# Editing an antibody Fv against a RelE/ParE family toxin

The target was a type II toxin-antitoxin system RelE/ParE family toxin from *Embleya hyalina*, possibly just one domain of it.

Target sequence: MSYAVAYAPAAEVELRRLGPDPLRAFERGMGVLARDPYGHGSGPARAGYEDCRDATVADVVIRYEVSKSVLRVTVVRATPSPF

Starting Fv: VH: QVQLQESGPGLVKPSQTLSLTCTVSGGRLGSSRYAWSWIRQPPGKGLEWIGVIKYKGSTKYSPSLKSRVSISWDTSKNQFSLKLSSVTPADTAVYYCARLRIEHFSFFFDYWGQGTMVTVSS VL: QSALTQPPSVSGTPGQSVTISCAGANNNVDFGDFVSWYQQLPGTAPKLMIYKNSERPSGIPDRFSGSKSGNTASLTISGLQAEDEADYYCASYDGGNRMVFGTGTKLTVL

Predicted starting complex, target first:
């Protein structure tokens, strides 16, 4: 079962700054994340809060929220890593 | 188990270039999950971040040192290096190399070398 | 650029708890939200004690704990032991593509 992916306005603004190739790579990676939003390479943004998570997807660092009841991932922030 | 080891001269004369090398064992230098940093500590003083080199060779430096510092690497030798030009006695410090773990929005130094003392004196 | 301010020294007796503060950390939910803590025993390299504000690496005793509220991070050492006598540093990303260490705290065990 794959989660639906939604984007908060701040994340949409950041993602529009990507060129076409990085954006396509990001979108492919989000497909993988959506199949397992608790999976490899992700982790809770804060200890004890498993549904607010950080991950790196195709060199874009994201913070996202998992809504299990409606099978949705909402990307709250997206930005290239500063390092 | 990852290990870092600093090497280089312990005494450098004023106006010369301080040059140090960090040799990494038990891990690969070119992973995108890590950056490789130099940090120094003058005797009796606190830790000062110098800069970092990341996968693909990108560098970032402390603003206070940026005009005098260069960090480079040789991935075939699994080594990264520090050059600090035009040194003065104020550059006397223990110099550490360290691995910066890049974990999404979080950055922290998980492995450190033992440090090497560099004295700048005539 | 924000500096990370720590008290120059703290002290406690064996068995007590002490808390070391780290003020001026960025409260941005991005890269500046996380603080790490390092112990430096005399004559040795720093050692990672806490990352992501409150996470302990494997091998670090659970008597070391961390927290962050607003712009202030805290390291708490409970069940204080003589071997905890060391210098302690916080660190964080400062929003300008650089890492910043705190001013350092000498912990004395009386």

Residues are numbered sequentially along each chain. Every structure and binding outcome here was computed, and none was measured.

The site spanned target strands carrying D54, T56, V61, R63, R77 and T79, and loops including D59 and the terminal P82 and F83. Initially, heavy-chain H104 and F105 lay against the strands, light-chain D30 paired with target R77, and both antibody chains surrounded target F83.

## Mutant 1

Heavy-chain K60->Y raised predicted affinity. Both side chains packed against target F83 from CDR-H2, but an aromatic ring probably suits that phenyl group better than a flexible, charged lysine. Light-chain D33 replaced D30 as the salt-bridge partner of target R77, and light-chain N97 gained a hydrogen bond to the target F83 backbone. This became the working design.

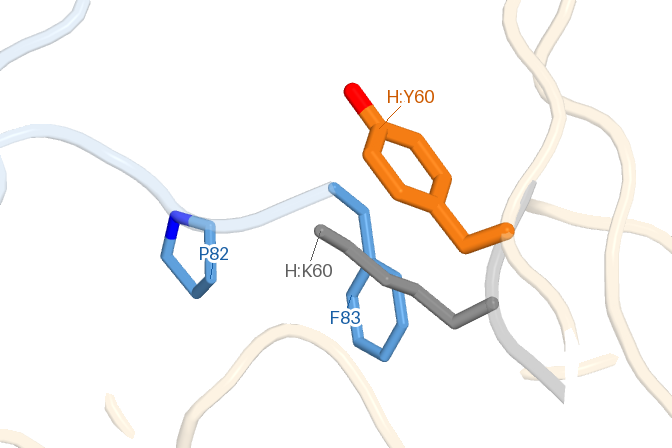
Heavy-chain K60->Y beside target P82 and F83, with the old side chain gray, the new one orange and target residues blue. Only one of the repeated predictions is pictured each time, with dashes for its possible hydrogen bonds; the discussion ignores those that don't recur across predictions.

## Mutant 2

Heavy-chain L100->I + light-chain D33->R brought a large predicted loss and was discarded. Heavy-chain L100 had touched target F83, and light-chain D33 had paired with target R77. The mutant could not be placed reliably. Arginine facing arginine plausibly caused repulsion, though the branched isoleucine may also have fitted poorly.

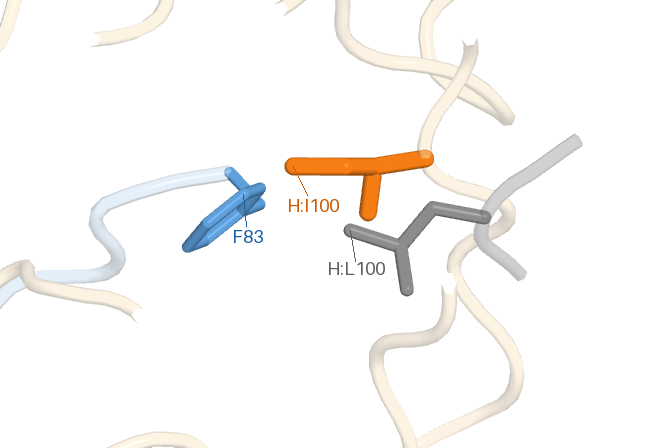
Heavy-chain L100->I with target F83.

## Mutant 3

With heavy-chain F105->Y + F107->V + light-chain N97->G, predicted affinity fell sharply. The Fv shifted, and heavy-chain Y105 met only target T79, leaving the patch around target V61 and R63. Heavy-chain V107 kept target F83 but lost P82, while light-chain G97 lacked the asparagine's hydrogen bond. No single edit could be blamed, and none was kept.

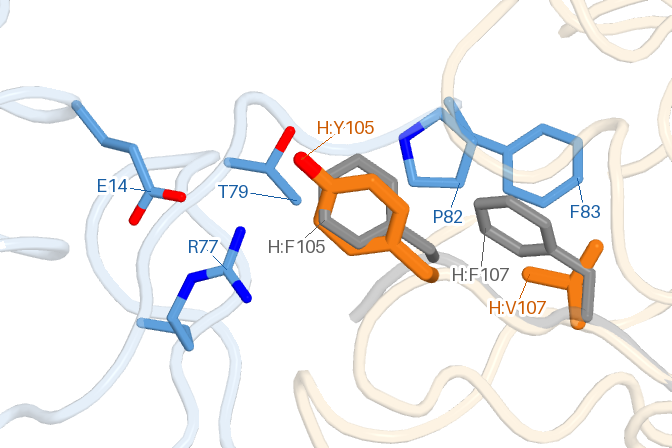
Heavy-chain F105->Y + F107->V near target R77, T79, P82 and F83, with the old binder overlaid on the new pose.

## Mutant 4

Heavy-chain Y60->F + light-chain D30->G + Y93->H left predicted affinity about level. Heavy-chain F60 still packed on target F83, and light-chain H93 on target P82 and F83, suggesting that a ring mattered more than a hydroxyl at both positions. Light-chain G30 gave up a backbone hydrogen bond to target R77, while light-chain K52 gained one to the target P44 backbone. The working design stayed.

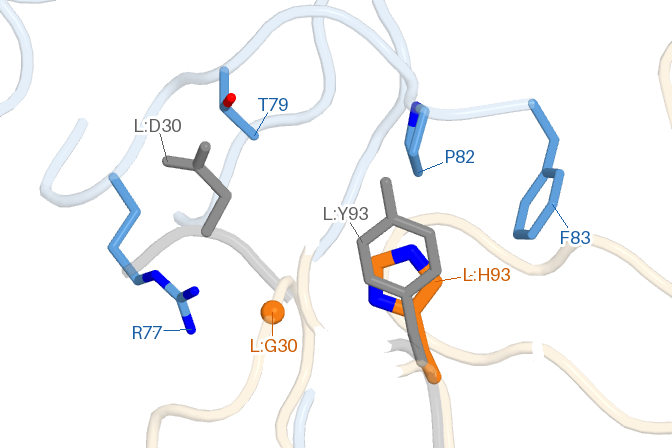
Light-chain Y93->H + D30->G with target R77, T79, P82 and F83.

## Mutant 5

A large predicted loss followed heavy-chain F105->G + light-chain E55->V + N97->F, and all were dropped. No dependable binding pose emerged. Glycine removed the CDR-H3 ring that had covered target D54, V61, I62, R63 and R77, a likely cause. Light-chain E55 had only grazed target A47, but losing the light-chain N97 hydrogen bond could have contributed.

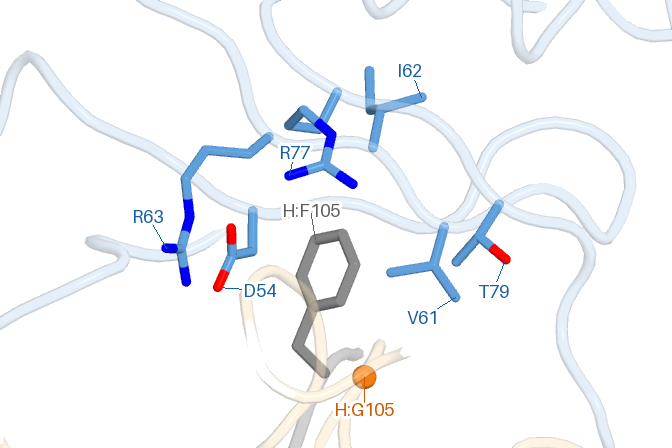
Heavy-chain F105->G with target D54, V61, I62, R63, R77 and T79.

## Mutant 6

Heavy-chain L100->M + F105->P also lowered predicted affinity greatly and was set aside. The complex was too uncertain to read new contacts. Proline offers little reach and constrains the backbone, so it probably could not replace phenylalanine on the target strands. Methionine's effect beside target F83 could not be separated.

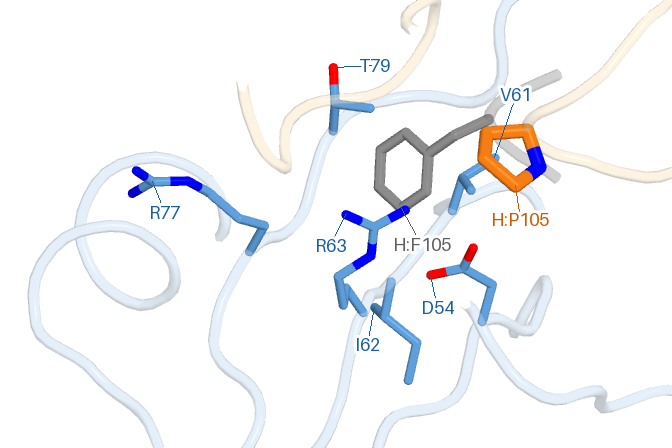
Heavy-chain F105->P with target D54, V61, I62, R63, R77 and T79.

## Mutant 7

Predicted affinity dropped steeply with heavy-chain F105->D + light-chain M99->L, leaving the working design in place. Again, no trustworthy pose was found. Despite the nearby target arginines, aspartate would put a charge against nonpolar V61 and acidic D54 on the target. The light-chain edit was milder, exchanging hydrophobic side chains next to target F83.

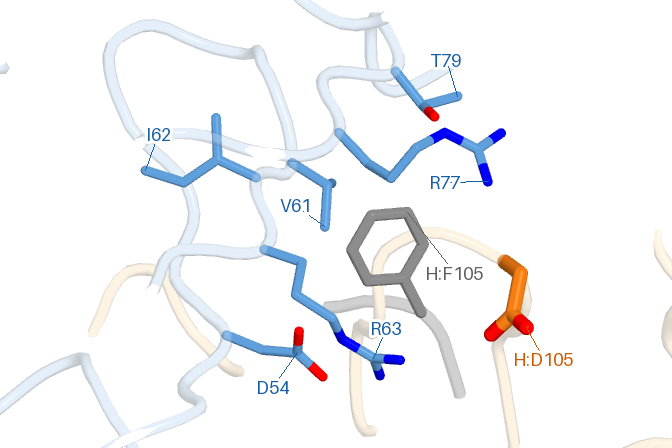
Heavy-chain F105->D with target D54, V61, I62, R63, R77 and T79.

## Mutant 8

Heavy-chain F107->R + light-chain F31->Y + D33->Y gave a predicted loss and was not kept. Heavy-chain R107 hydrogen-bonded to target S81 and the F83 backbone, but stopped packing on P82. In CDR-L1, Y31 left target V61, T79 and P82, and Y33 could not maintain the salt bridge to target R77. The new hydrogen bonds apparently did not repay those losses.

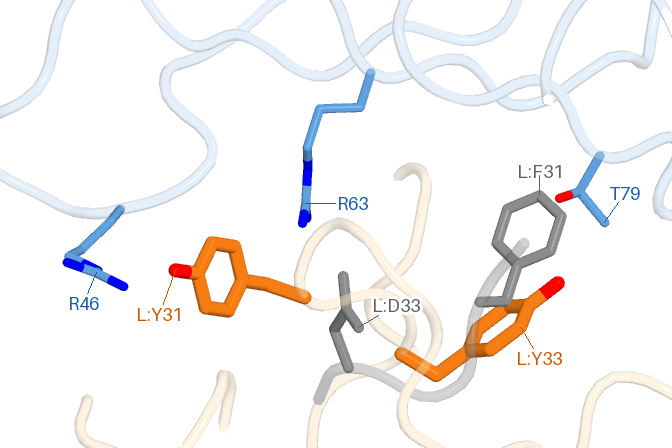
Light-chain F31->Y + D33->Y near target R46, R63 and T79, with the old binder overlaid on the new pose.

## Mutant 9

Heavy-chain F105->L + light-chain F31->Y + R98->T produced a large predicted loss and was dropped. Heavy-chain L105 reached only target V61 and P82, suggesting that hydrophobicity alone could not replace a broad ring. Light-chain Y31 again lost its packing, and the salt bridge to target R77 disappeared. Light-chain position 98 merely brushed target F83 before and after.

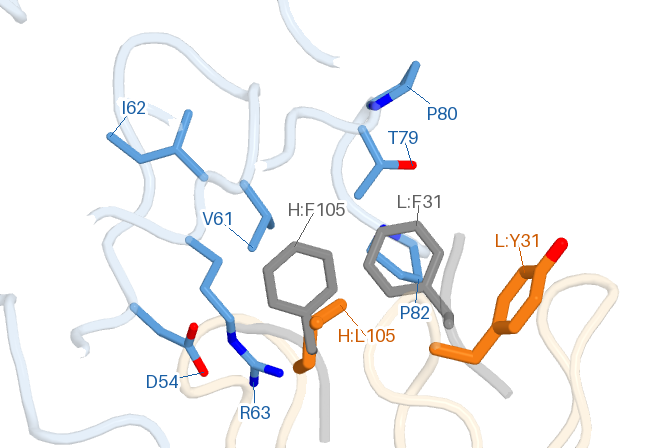
Heavy-chain F105->L + light-chain F31->Y with target D54, V61, R63, T79 and P82.

## Mutant 10

Predicted affinity rose with heavy-chain K54->N + light-chain M99->L, and both were carried forward. Heavy-chain N54 kept the lysine's packing on target F83 and added a hydrogen bond to its backbone, which a short amide is well suited to make. Light-chain L99 preserved the methionine's contact with target F83, making it an unlikely culprit in mutant 7. Heavy-chain K56 also gained a salt bridge to target D59. Neither edit could be credited alone.

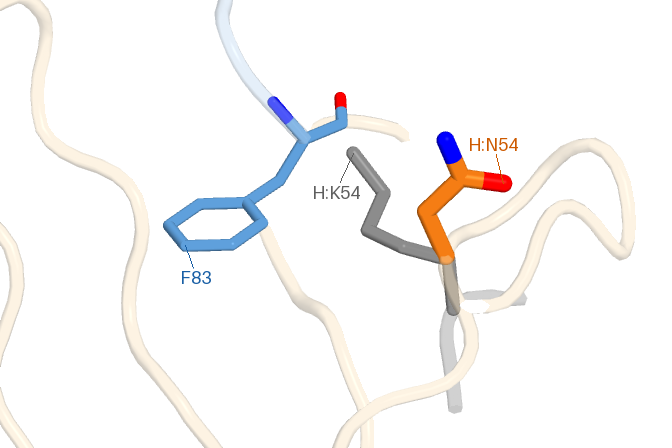
Heavy-chain K54->N with target F83.

## Mutant 11

Light-chain F31->M + F34->M caused a steep fall in predicted affinity and was discarded. Light-chain M31 kept target T79 and P82 but lost V61, while position 34 remained peripheral. The salt bridges from light-chain D33 to target R63 and R77 also vanished. The rigid rings may have held CDR-L1 in position for those pairings.

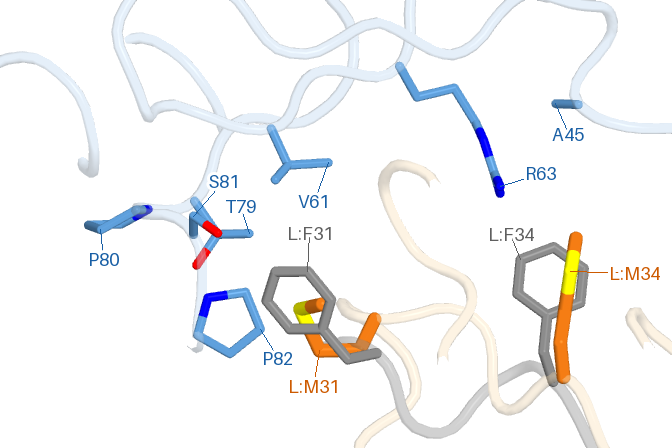
Light-chain F31->M + F34->M with target A45, V61, R63, T79 and P82.

## Mutant 12

Heavy-chain S32->R + light-chain D33->E + N97->R delivered a predicted gain and became the working design. Heavy-chain R32 formed a salt bridge to target D59, where serine had made no lasting contact. Light-chain E33 retained the bridges to target R63 and R77, perhaps more comfortably with its longer reach. Light-chain R97 kept the asparagine's hydrogen bond, by then to the target P82 backbone, and added packing on that proline.

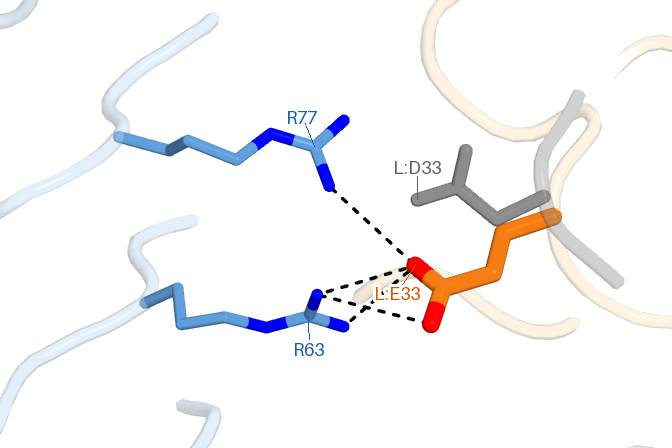
Light-chain D33->E with target R63 and R77.

## Mutant 13

Light-chain F34->S + R97->K lowered predicted affinity, so neither was kept. Light-chain K97 still packed on target P82 but lost the backbone hydrogen bond, which arginine's broader polar tip may make more readily. Light-chain S34 gave up only glancing contacts with target A45, D54 and R63, although the ring might also have supported its own loop.

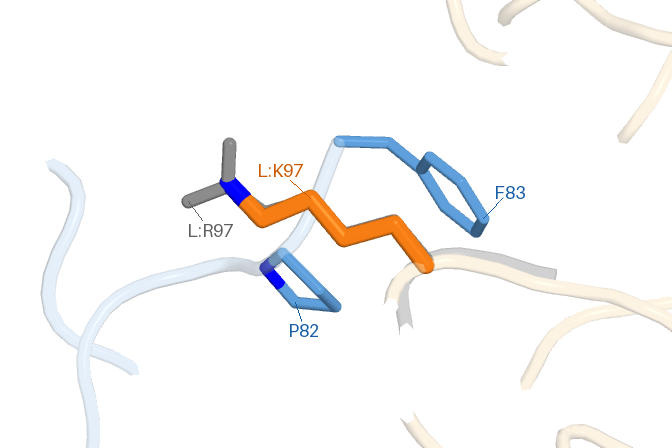
Light-chain R97->K with target P82 and F83.

## Mutant 14

Heavy-chain F105->Y made no appreciable difference to predicted affinity and was not adopted. The ring still covered target D54, V61, I62, R63 and R77, and tyrosine hydrogen-bonded to target T79 and the V61 backbone. Those bonds may only have offset the cost of burying a hydroxyl. This tolerance suggested that mutant 3 had suffered from its other edits or its different background.

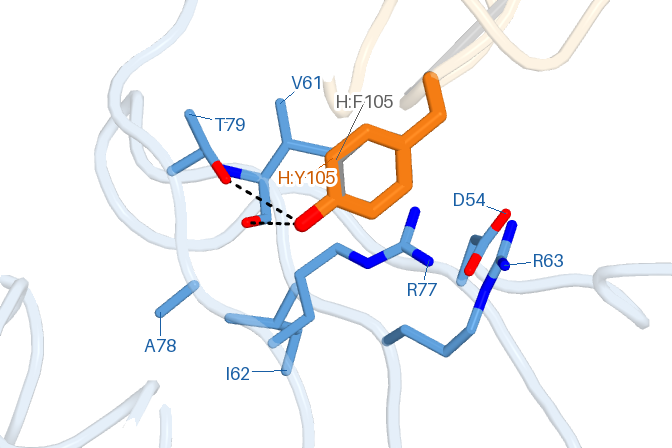
Heavy-chain F105->Y with target D54, V61, I62, R63, R77 and T79.

## Mutant 15

Predicted affinity held steady with heavy-chain R32->L, and the working design stood. Leucine lost the salt bridge to target D59 and found no other partner. That bridge therefore seemed dispensable, hinting that the predicted gain in mutant 12 owed more to its light-chain edits.

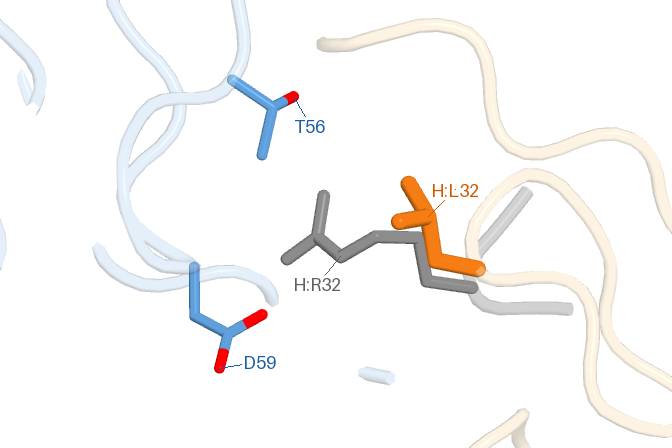
Heavy-chain R32->L with target T56 and D59.

## Mutant 16

Heavy-chain F107->I left predicted affinity essentially unchanged and was not taken forward. Isoleucine packed on target P82 and F83 as phenylalanine had, whereas valine and arginine had each lost P82 in combination mutants. Sufficient nonpolar bulk apparently served here without a ring.

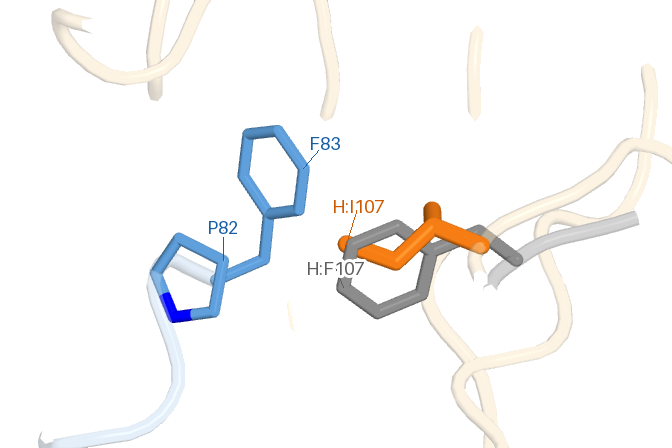
Heavy-chain F107->I with target P82 and F83.

## What the target wants

Mutant 12 was the best design overall, with a confidently modelled interface and a large predicted gain over the start. It carried heavy-chain S32->R + K54->N + K60->Y and light-chain D33->E + N97->R + M99->L.

Final Fv: VH: QVQLQESGPGLVKPSQTLSLTCTVSGGRLGSRRYAWSWIRQPPGKGLEWIGVINYKGSTYYSPSLKSRVSISWDTSKNQFSLKLSSVTPADTAVYYCARLRIEHFSFFFDYWGQGTMVTVSS VL: QSALTQPPSVSGTPGQSVTISCAGANNNVDFGEFVSWYQQLPGTAPKLMIYKNSERPSGIPDRFSGSKSGNTASLTISGLQAEDEADYYCASYDGGRRLVFGTGTKLTVL

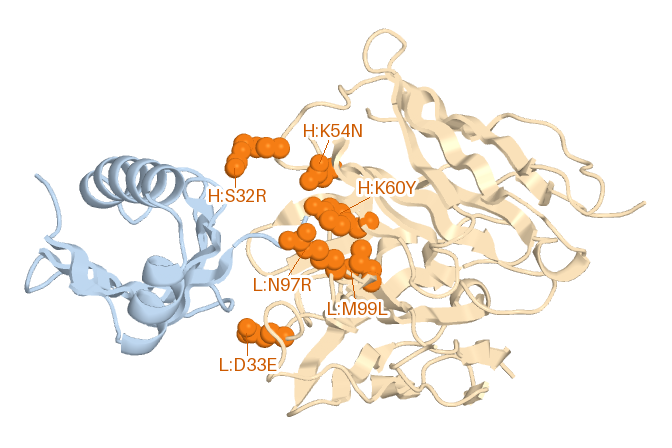
The final complex, with the target pale blue, the binder pale orange and side chains that differ from the start as orange spheres.

The predictions favor an aromatic ring at heavy-chain 105, either phenylalanine or tyrosine, lying across the target strands beside the hydrogen bonds of heavy-chain H104. They also favor phenylalanine at light-chain 31, against target V61, T79 and P82, and an acid at light-chain 33, facing target R63 and R77.

Around target P82 and F83, they favor close packing: rings at heavy-chain 60 and light-chain 93, and sizeable hydrophobic side chains at heavy-chain 100 and 107 and light-chain 99. Heavy-chain N54 and light-chain R97 suited this end as polar partners, while the charge at heavy-chain 32 appeared optional.

The predictions argue against small, charged or aliphatic residues at heavy-chain 105, removing the acid at light-chain 33, and replacing light-chain F31 or F34. These warnings rest on mutants with several edits, so each position's share remains an inference.